A methionine on an exposed loop sits at the center of this site on a P-loop containing nucleoside triphosphate hydrolase protein from Agaricomycetidae.

Target sequence: MTLNLNHAANIYLAVTLPPASSYLQQPASLGLLHPAAAHVGQVGAMPDVQLVSVPKEEWEISEAKREEILAAFRAVGRVDVQAPKQRAKRGGDEL

Starting 63-residue minibinder: SPPPISPMTIYYNLLIDRLLEEAGLSLEDASEDIVDFIDDFLEHPEKYDDKKMERFKKLVKKQ

The two are predicted to dock like this:
């Protein structure tokens, strides 16, 4: 397939860009929004969604570091964190 | 341990989220048919072609 993810070393953020975003034309520039982040590529067939990597070493420094990184990307779009997790926090979301 | 989230799984989850959002439907309000489809699709996406996905989109819009 197209993207090679290393979840042992990285946390991934999916950034959904609004229709007028300049990042739609230059998505690699998303990697410049924070020193810890790097642009990975488009998510599947969604041209408005770009994947960004953050090393776990940086992500796990502190809650303040995580919030700093998230704020940088939330300034340009909706951010969905793609970390492996148990579904317990979603709790019985079967309906 | 559980398998890593593949790039295709990321895409499929976001696709489902978008389809529900566009229809104004939250997962907690979704019918059993919709929830069953989502669960089966995310577990076995290789079984779903364009025709099955279009049928799902119509089902979501009708609710």
């Amino acid at each position: 397939m197209t993207l090679n993810l290393n979840h042992a070393a990285n946390i991934y953020l999916a950034v959904t860009l609004p229709p007028a975003s300049s990042y739609l034309q230059q998505p690699a520039s998303l990697g410049l929004l924070h020193p810890a982040a790097a642009h990975v590529g488009q998510v599947g067939a969604m041209p408005d969604v770009q994947l960004v990597s953050v090393p776990k070493e940086e992500w796990e420094i502190s809650e303040a570091k995580r919030e700093e990184i998230l704020a940088a990307f939330r300034a340009v779009g909706r951010v969905d964190v793609q970390a492996p997790k148990q579904r317990a926090k979603r709790g019985g979301d079967e309906l | 341990s559980p398998p890593p989230i593949s790039p295709m799984t990321i895409y499929y989850n976001l696709l489902i989220d978008r389809l529900l959002e566009e229809a104004g439907l939250s997962l907690e309000d979704a019918s059993e048919d919709i929830v069953d489809f989502i669960d089966d699709f995310l577990e076995h996406p290789e079984k779903y072609d364009d025709k099955k996905m279009e049928r799902f989109k119509k089902l979501v819009k009708k609710q």

That methionine, Met46, faces the binder's first helix. All structures and binding outcomes here are computed predictions, with no measurements behind them. Each step makes its swaps in the baseline, the best binder so far, and they carry forward only if the variant outranks it.

Q: Binder Tyr11 lies along the target loop from Val43 to Met46, while Glu28 has no steady partner. What does Y11L/E28V do?

A: It is predicted to weaken binding greatly, and no reliable complex emerges. Leucine may cover too little of the loop to replace the ring, though the two swaps are not separated.

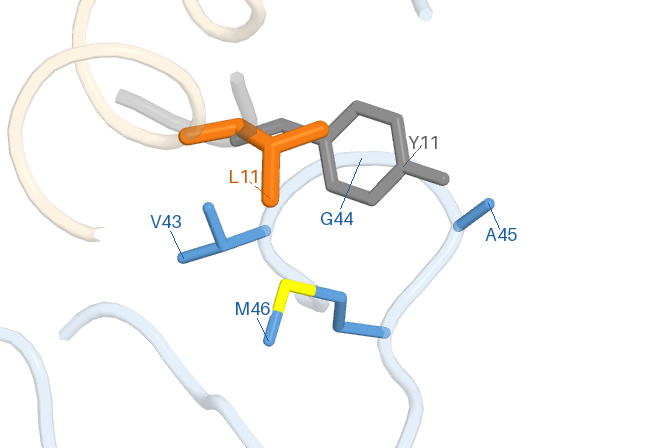
Y11L beside Val43 to Met46, with the old side chain gray, the new one orange and target residues blue. Dashes in these pictures mark polar contacts in a single prediction; the text goes by what most predictions agree on, which may be fewer bonds.

Q: Binder Arg18 rests on target Met46 and forms a salt bridge with Asp48; Val35, in the binder's second helix, makes no lasting contact. How does R18K/V35W fare?

A: Predicted binding is sharply reduced, leaving the binder's placement uncertain. Lysine keeps the charge but may lack arginine's reach, or the bulky tryptophan may be hard to fit.

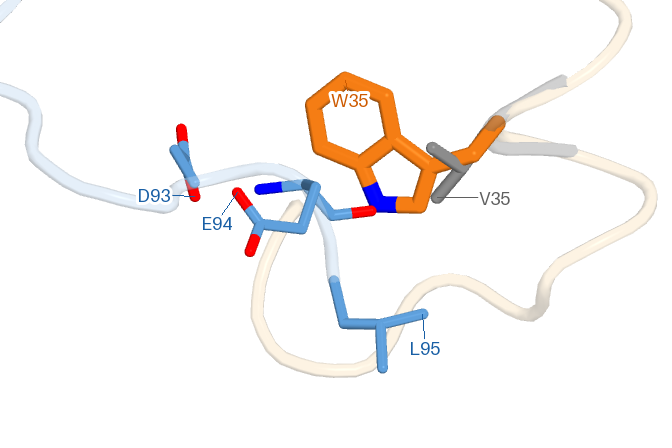
V35W, overlaid on the baseline pose, near target Asp93, Glu94 and Leu95.

Q: What about R18F/E32R, replacing the same arginine and a second-helix glutamate with no regular target contact?

A: Predicted binding again falls steeply, with no dependable pose. Phenylalanine cannot pair with target Asp48, which is a plausible cause.

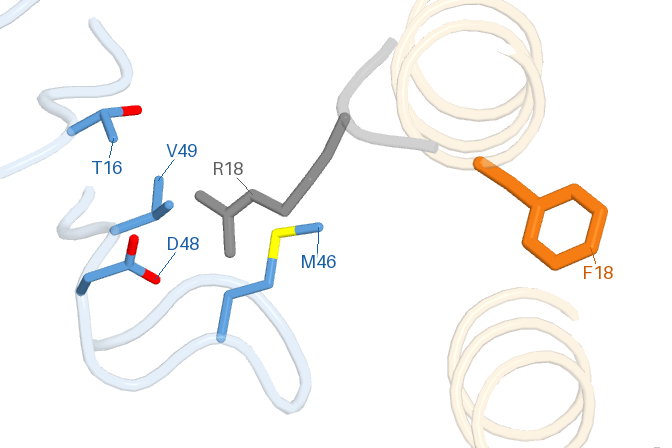
R18F, overlaid on the baseline pose, with target Thr16, Met46, Asp48 and Val49.

Q: Binder Ile5 touches target His7 and shares a backbone hydrogen bond with it, while binder Pro7 meets target Leu3 and Leu5. What follows from I5A/P7E?

A: Predicted binding is essentially unchanged, so the baseline stays. In a shifted pose, Ala5 keeps the hydrogen bond but loses the packing, and Glu7 hydrogen-bonds to the target backbone at Leu3 and Gly44. Gains and losses may cancel.

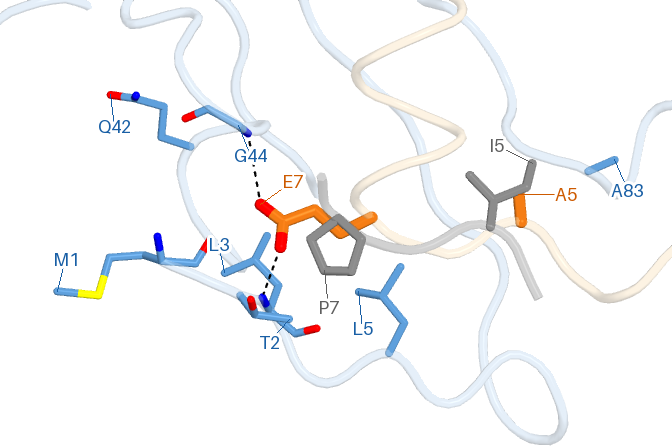
P7E and I5A among target Thr2, Leu3, Leu5, Gly44 and Ala83.

Q: And I5V/V35A, which trims both the isoleucine against target His7 and the unengaged second-helix valine?

A: The pair is predicted to weaken binding severely, and no credible complex forms. The contacts do not explain this, since the previous step tolerates an even smaller residue at binder position 5.

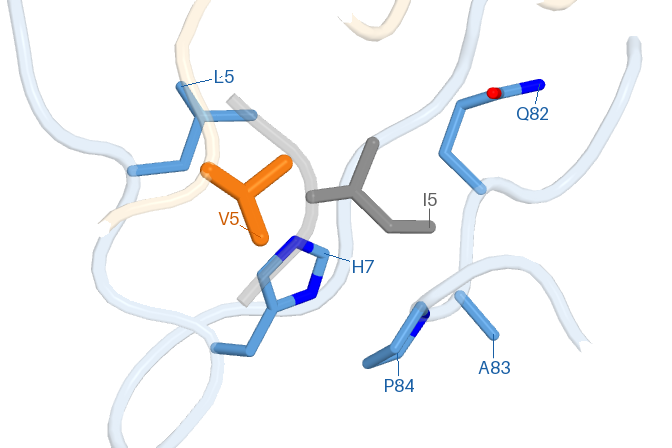
I5V near target Leu5, His7 and Gln82 to Pro84.

Q: Binder Ile10 nestles among target Val43, Leu51 and Gln82, and binder Leu27 grazes target Asp93. What comes of I10T/L27V?

A: Predicted binding is greatly reduced, with no settled pose. Threonine is probably too small and polar for this largely greasy patch.

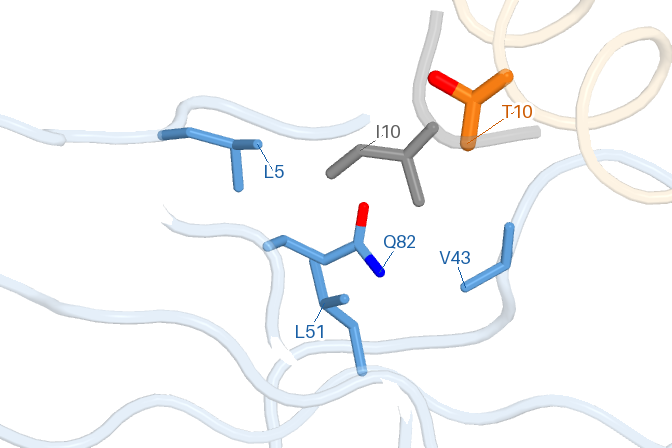
I10T, overlaid on the baseline pose, with target Leu5, Val43, Leu51 and Gln82.

Q: Binder Leu14 contacts target Met46 and Asp80, a helical turn from the loop-covering Tyr11. What happens with Y11S/L14E?

A: A large loss of binding is predicted, and the binder cannot be placed reliably. Serine gives up the ring and glutamate brings negative charge toward Asp80; either could be responsible.

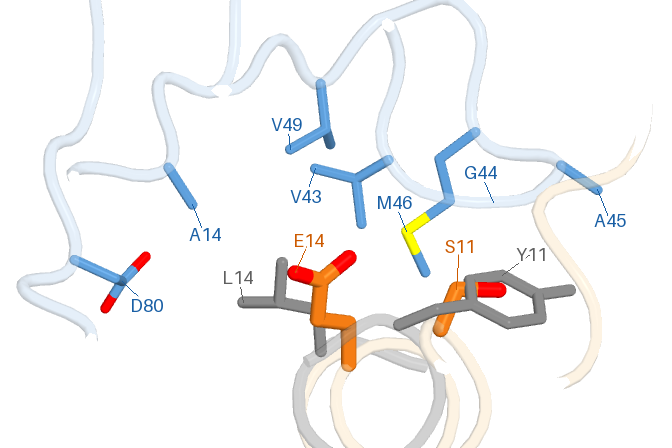
L14E and Y11S, overlaid on the baseline pose, with target Val43 to Met46 and Asp80.

Q: L14Q/R18K/E28H changes two binder residues touching target Met46, plus the free loop glutamate. What is the result?

A: It is predicted to weaken binding drastically, without a trustworthy pose. Polar glutamine likely suits the methionine poorly, though R18K may contribute.

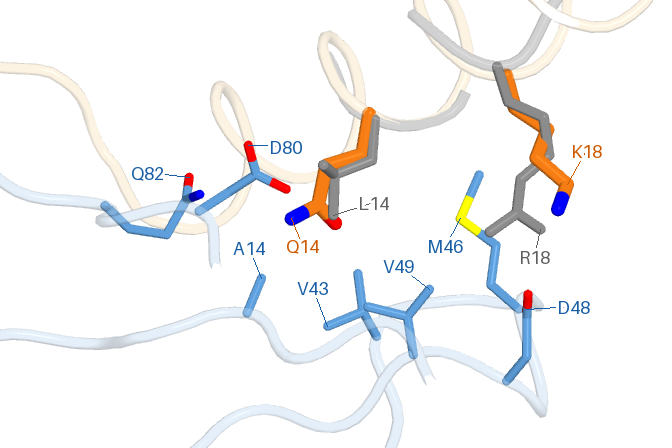
L14Q and R18K, overlaid on the baseline pose, near target Met46, Asp48 and Asp80.

Q: Binder Leu15 also leans on target Met46, alongside Tyr11 and Leu14. How does Y11F/L14Y/L15D compare?

A: Predicted binding is far weaker, and no clear arrangement emerges. A charge beside the methionine, crowding at position 14 or the missing hydroxyl at 11 could each matter.

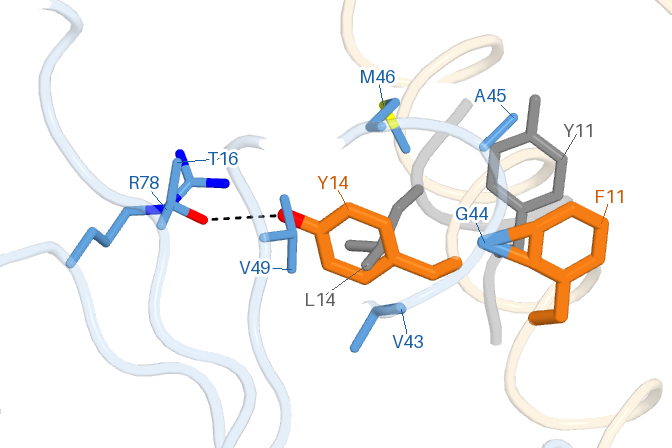
L14Y and Y11F with target Val43 to Met46, Val49 and Arg78.

Q: What if L14V/E28A shortens the leucine between target Met46 and Asp80, along with the free loop glutamate?

A: Predicted binding is reduced. The binder shifts, with Val14 touching target Met46 and Val49, and Tyr11 losing target Ala45. New contacts from binder Pro2 to target Pro84 and binder Glu43 to target Arg87 apparently fail to compensate. Valine is nonpolar but may lack leucine's reach.

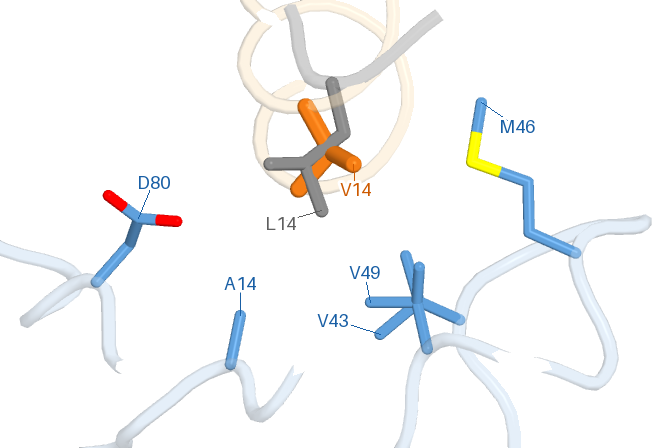
L14V among target Ala14, Val43, Met46, Val49 and Asp80.

Q: Binder Glu21 forms a salt bridge with target Arg78. What does I10N/L14F/E21K do, altering it and the residues against target Leu51 and Met46?

A: It greatly reduces predicted binding, leaving no convincing pose. Lysine could repel Arg78, asparagine removes nonpolar surface, and phenylalanine may be too large.

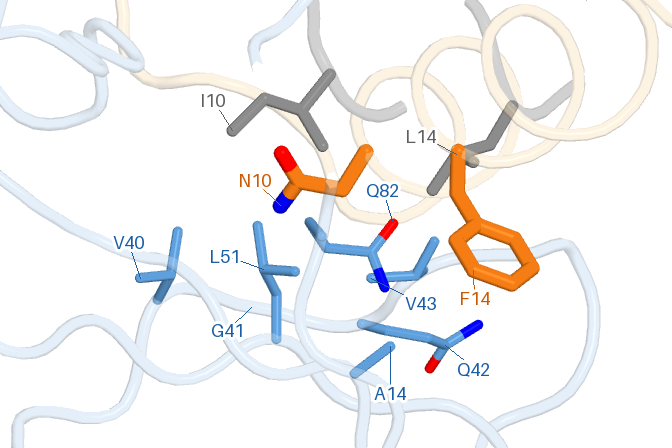
I10N and L14F near target Ala14, Val43, Leu51 and Gln82.

Q: I5P/L15A replaces the binder's isoleucine at target His7 and one of its leucines at target Met46. How does it rank?

A: It is predicted to strengthen binding greatly and becomes the baseline. Pro5 keeps both His7 interactions, while Ala15 only brushes Met46. Binder Pro2, Asn13 and Leu27 gain contacts with target Pro84, Lys85 and Ala88, respectively. Proline may stiffen the binder's opening loop in a useful shape, though neither swap is tested alone.

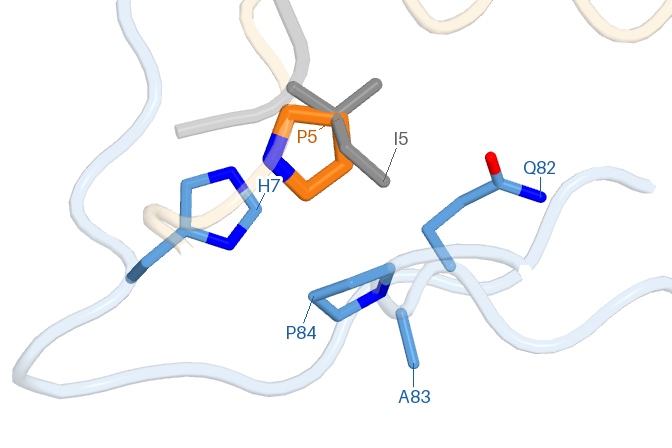
I5P beside target His7 and Gln82 to Pro84.

Q: In the binder's second helix, Leu42 lies against target Lys85 and Arg87, and Glu32 has no steady partner. What does E32D/L42E bring?

A: Predicted binding is improved, and both swaps carry forward. Glu42 forms salt bridges with target Arg87 and Arg90 and hydrogen-bonds to the Arg87 backbone, while Asp32 stays unengaged. An acid plausibly suits this basic loop better than leucine, even though binder Asp39 loses its hold on target Ala88.

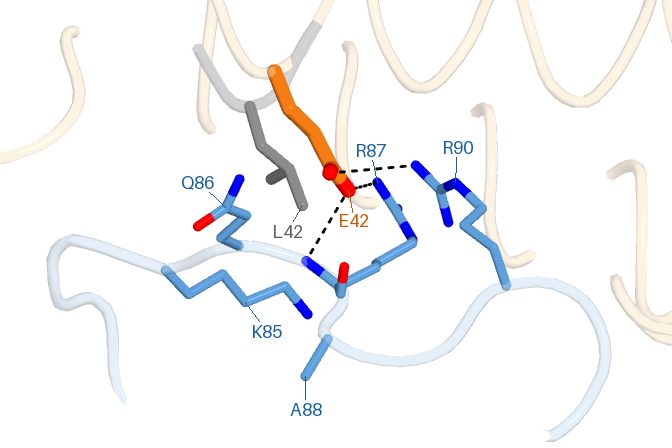
L42E with target Lys85 to Ala88 and Arg90.

Q: Binder Pro7 sits on target Leu3 and Leu5, Ala15 skims target Met46, and binder Glu43 has no stable contact. What about P7A/A15L/E43K?

A: This set is predicted to strengthen binding, making it the baseline. Ala7 keeps both leucine contacts, Leu15 again presses on Met46, and Lys43 stays free, while binder Ile10 loses target Val43. Restored cover of the methionine is one likely contributor.

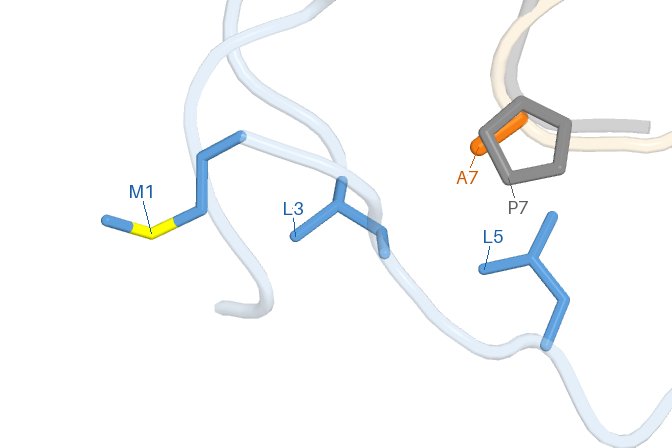
P7A near target Met1, Leu3 and Leu5.

Q: Binder Pro5 now touches target His7 and Ala83, and binder Leu27 meets target Arg87. What is the effect of P5L/L27E?

A: Predicted binding is reduced. The new leucine keeps the backbone bond to His7 but packs against target Gln82 to Pro84, and binder Pro2 loses Pro84. Glu27 scarcely reaches target Arg90. A looser opening loop or lost packing on Arg87 may be the cost.

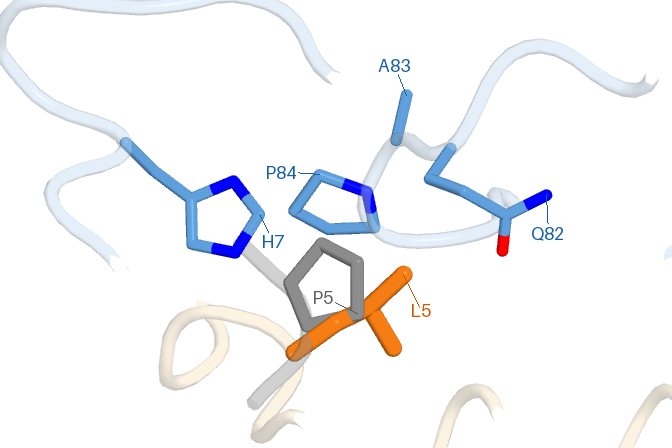
P5L beside target His7 and Gln82 to Pro84.

Q: Binder Tyr11 still spans target Val43 to Met46. In the binder's middle loop, Asp29 grazes target Arg90 and Ala30 makes a backbone hydrogen bond to it. Where does Y11A/D29G/A30E land?

A: Far below the baseline in predicted binding. The pose moves, Ala11 reaches only Val43, Gly29 has no steady partner, and Glu30 makes its backbone bond to target Lys85. Binder Asn13 also loses its hydrogen bonds to target Arg87. Removing the ring probably hurts, though the loop swaps may too.

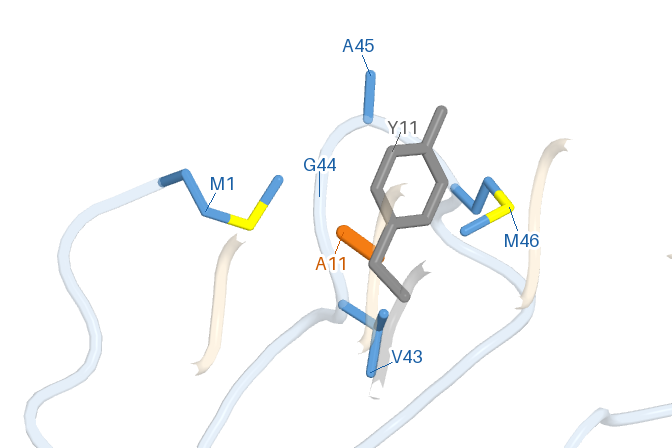
Y11A with target Met1 and Val43 to Met46.

Q: Which design ranks highest overall?

A: The one carrying I5P/P7A/E32D/L42E/E43K, whose predicted binding is greatly improved over the start.

Final sequence: SPPPPSAMTIYYNLLIDRLLEEAGLSLEDASDDIVDFIDDFEKHPEKYDDKKMERFKKLVKKQ

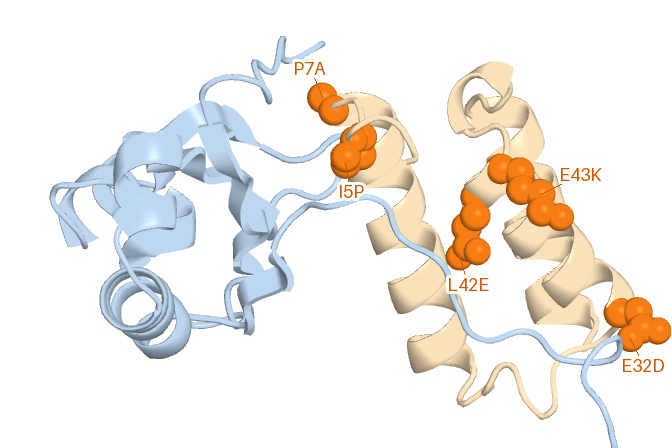
The final complex, with the target pale blue, the binder pale orange and side chains that differ from the start as orange spheres.

Q: What does this target want from a binder?

A: The predictions favor a nonpolar first-helix face: Tyr11 across the target's Val43 to Met46 loop, Leu14 and Leu15 around Met46, and Ile10 against target Leu51. Complementary charges border it, with binder Arg18 at target Asp48, Glu21 at target Arg78, and binder Asp17, Asp32 and Glu42 along the target's basic Lys85 to Arg90 loop. Proline at binder position 5 appears to suit target His7, and alanine suffices at binder position 7.

They disfavor variants that shrink Tyr11, make position 10 or 14 polar, resize Leu14, or replace Arg18. Because every step combines swaps, these preferences for single positions remain inferences.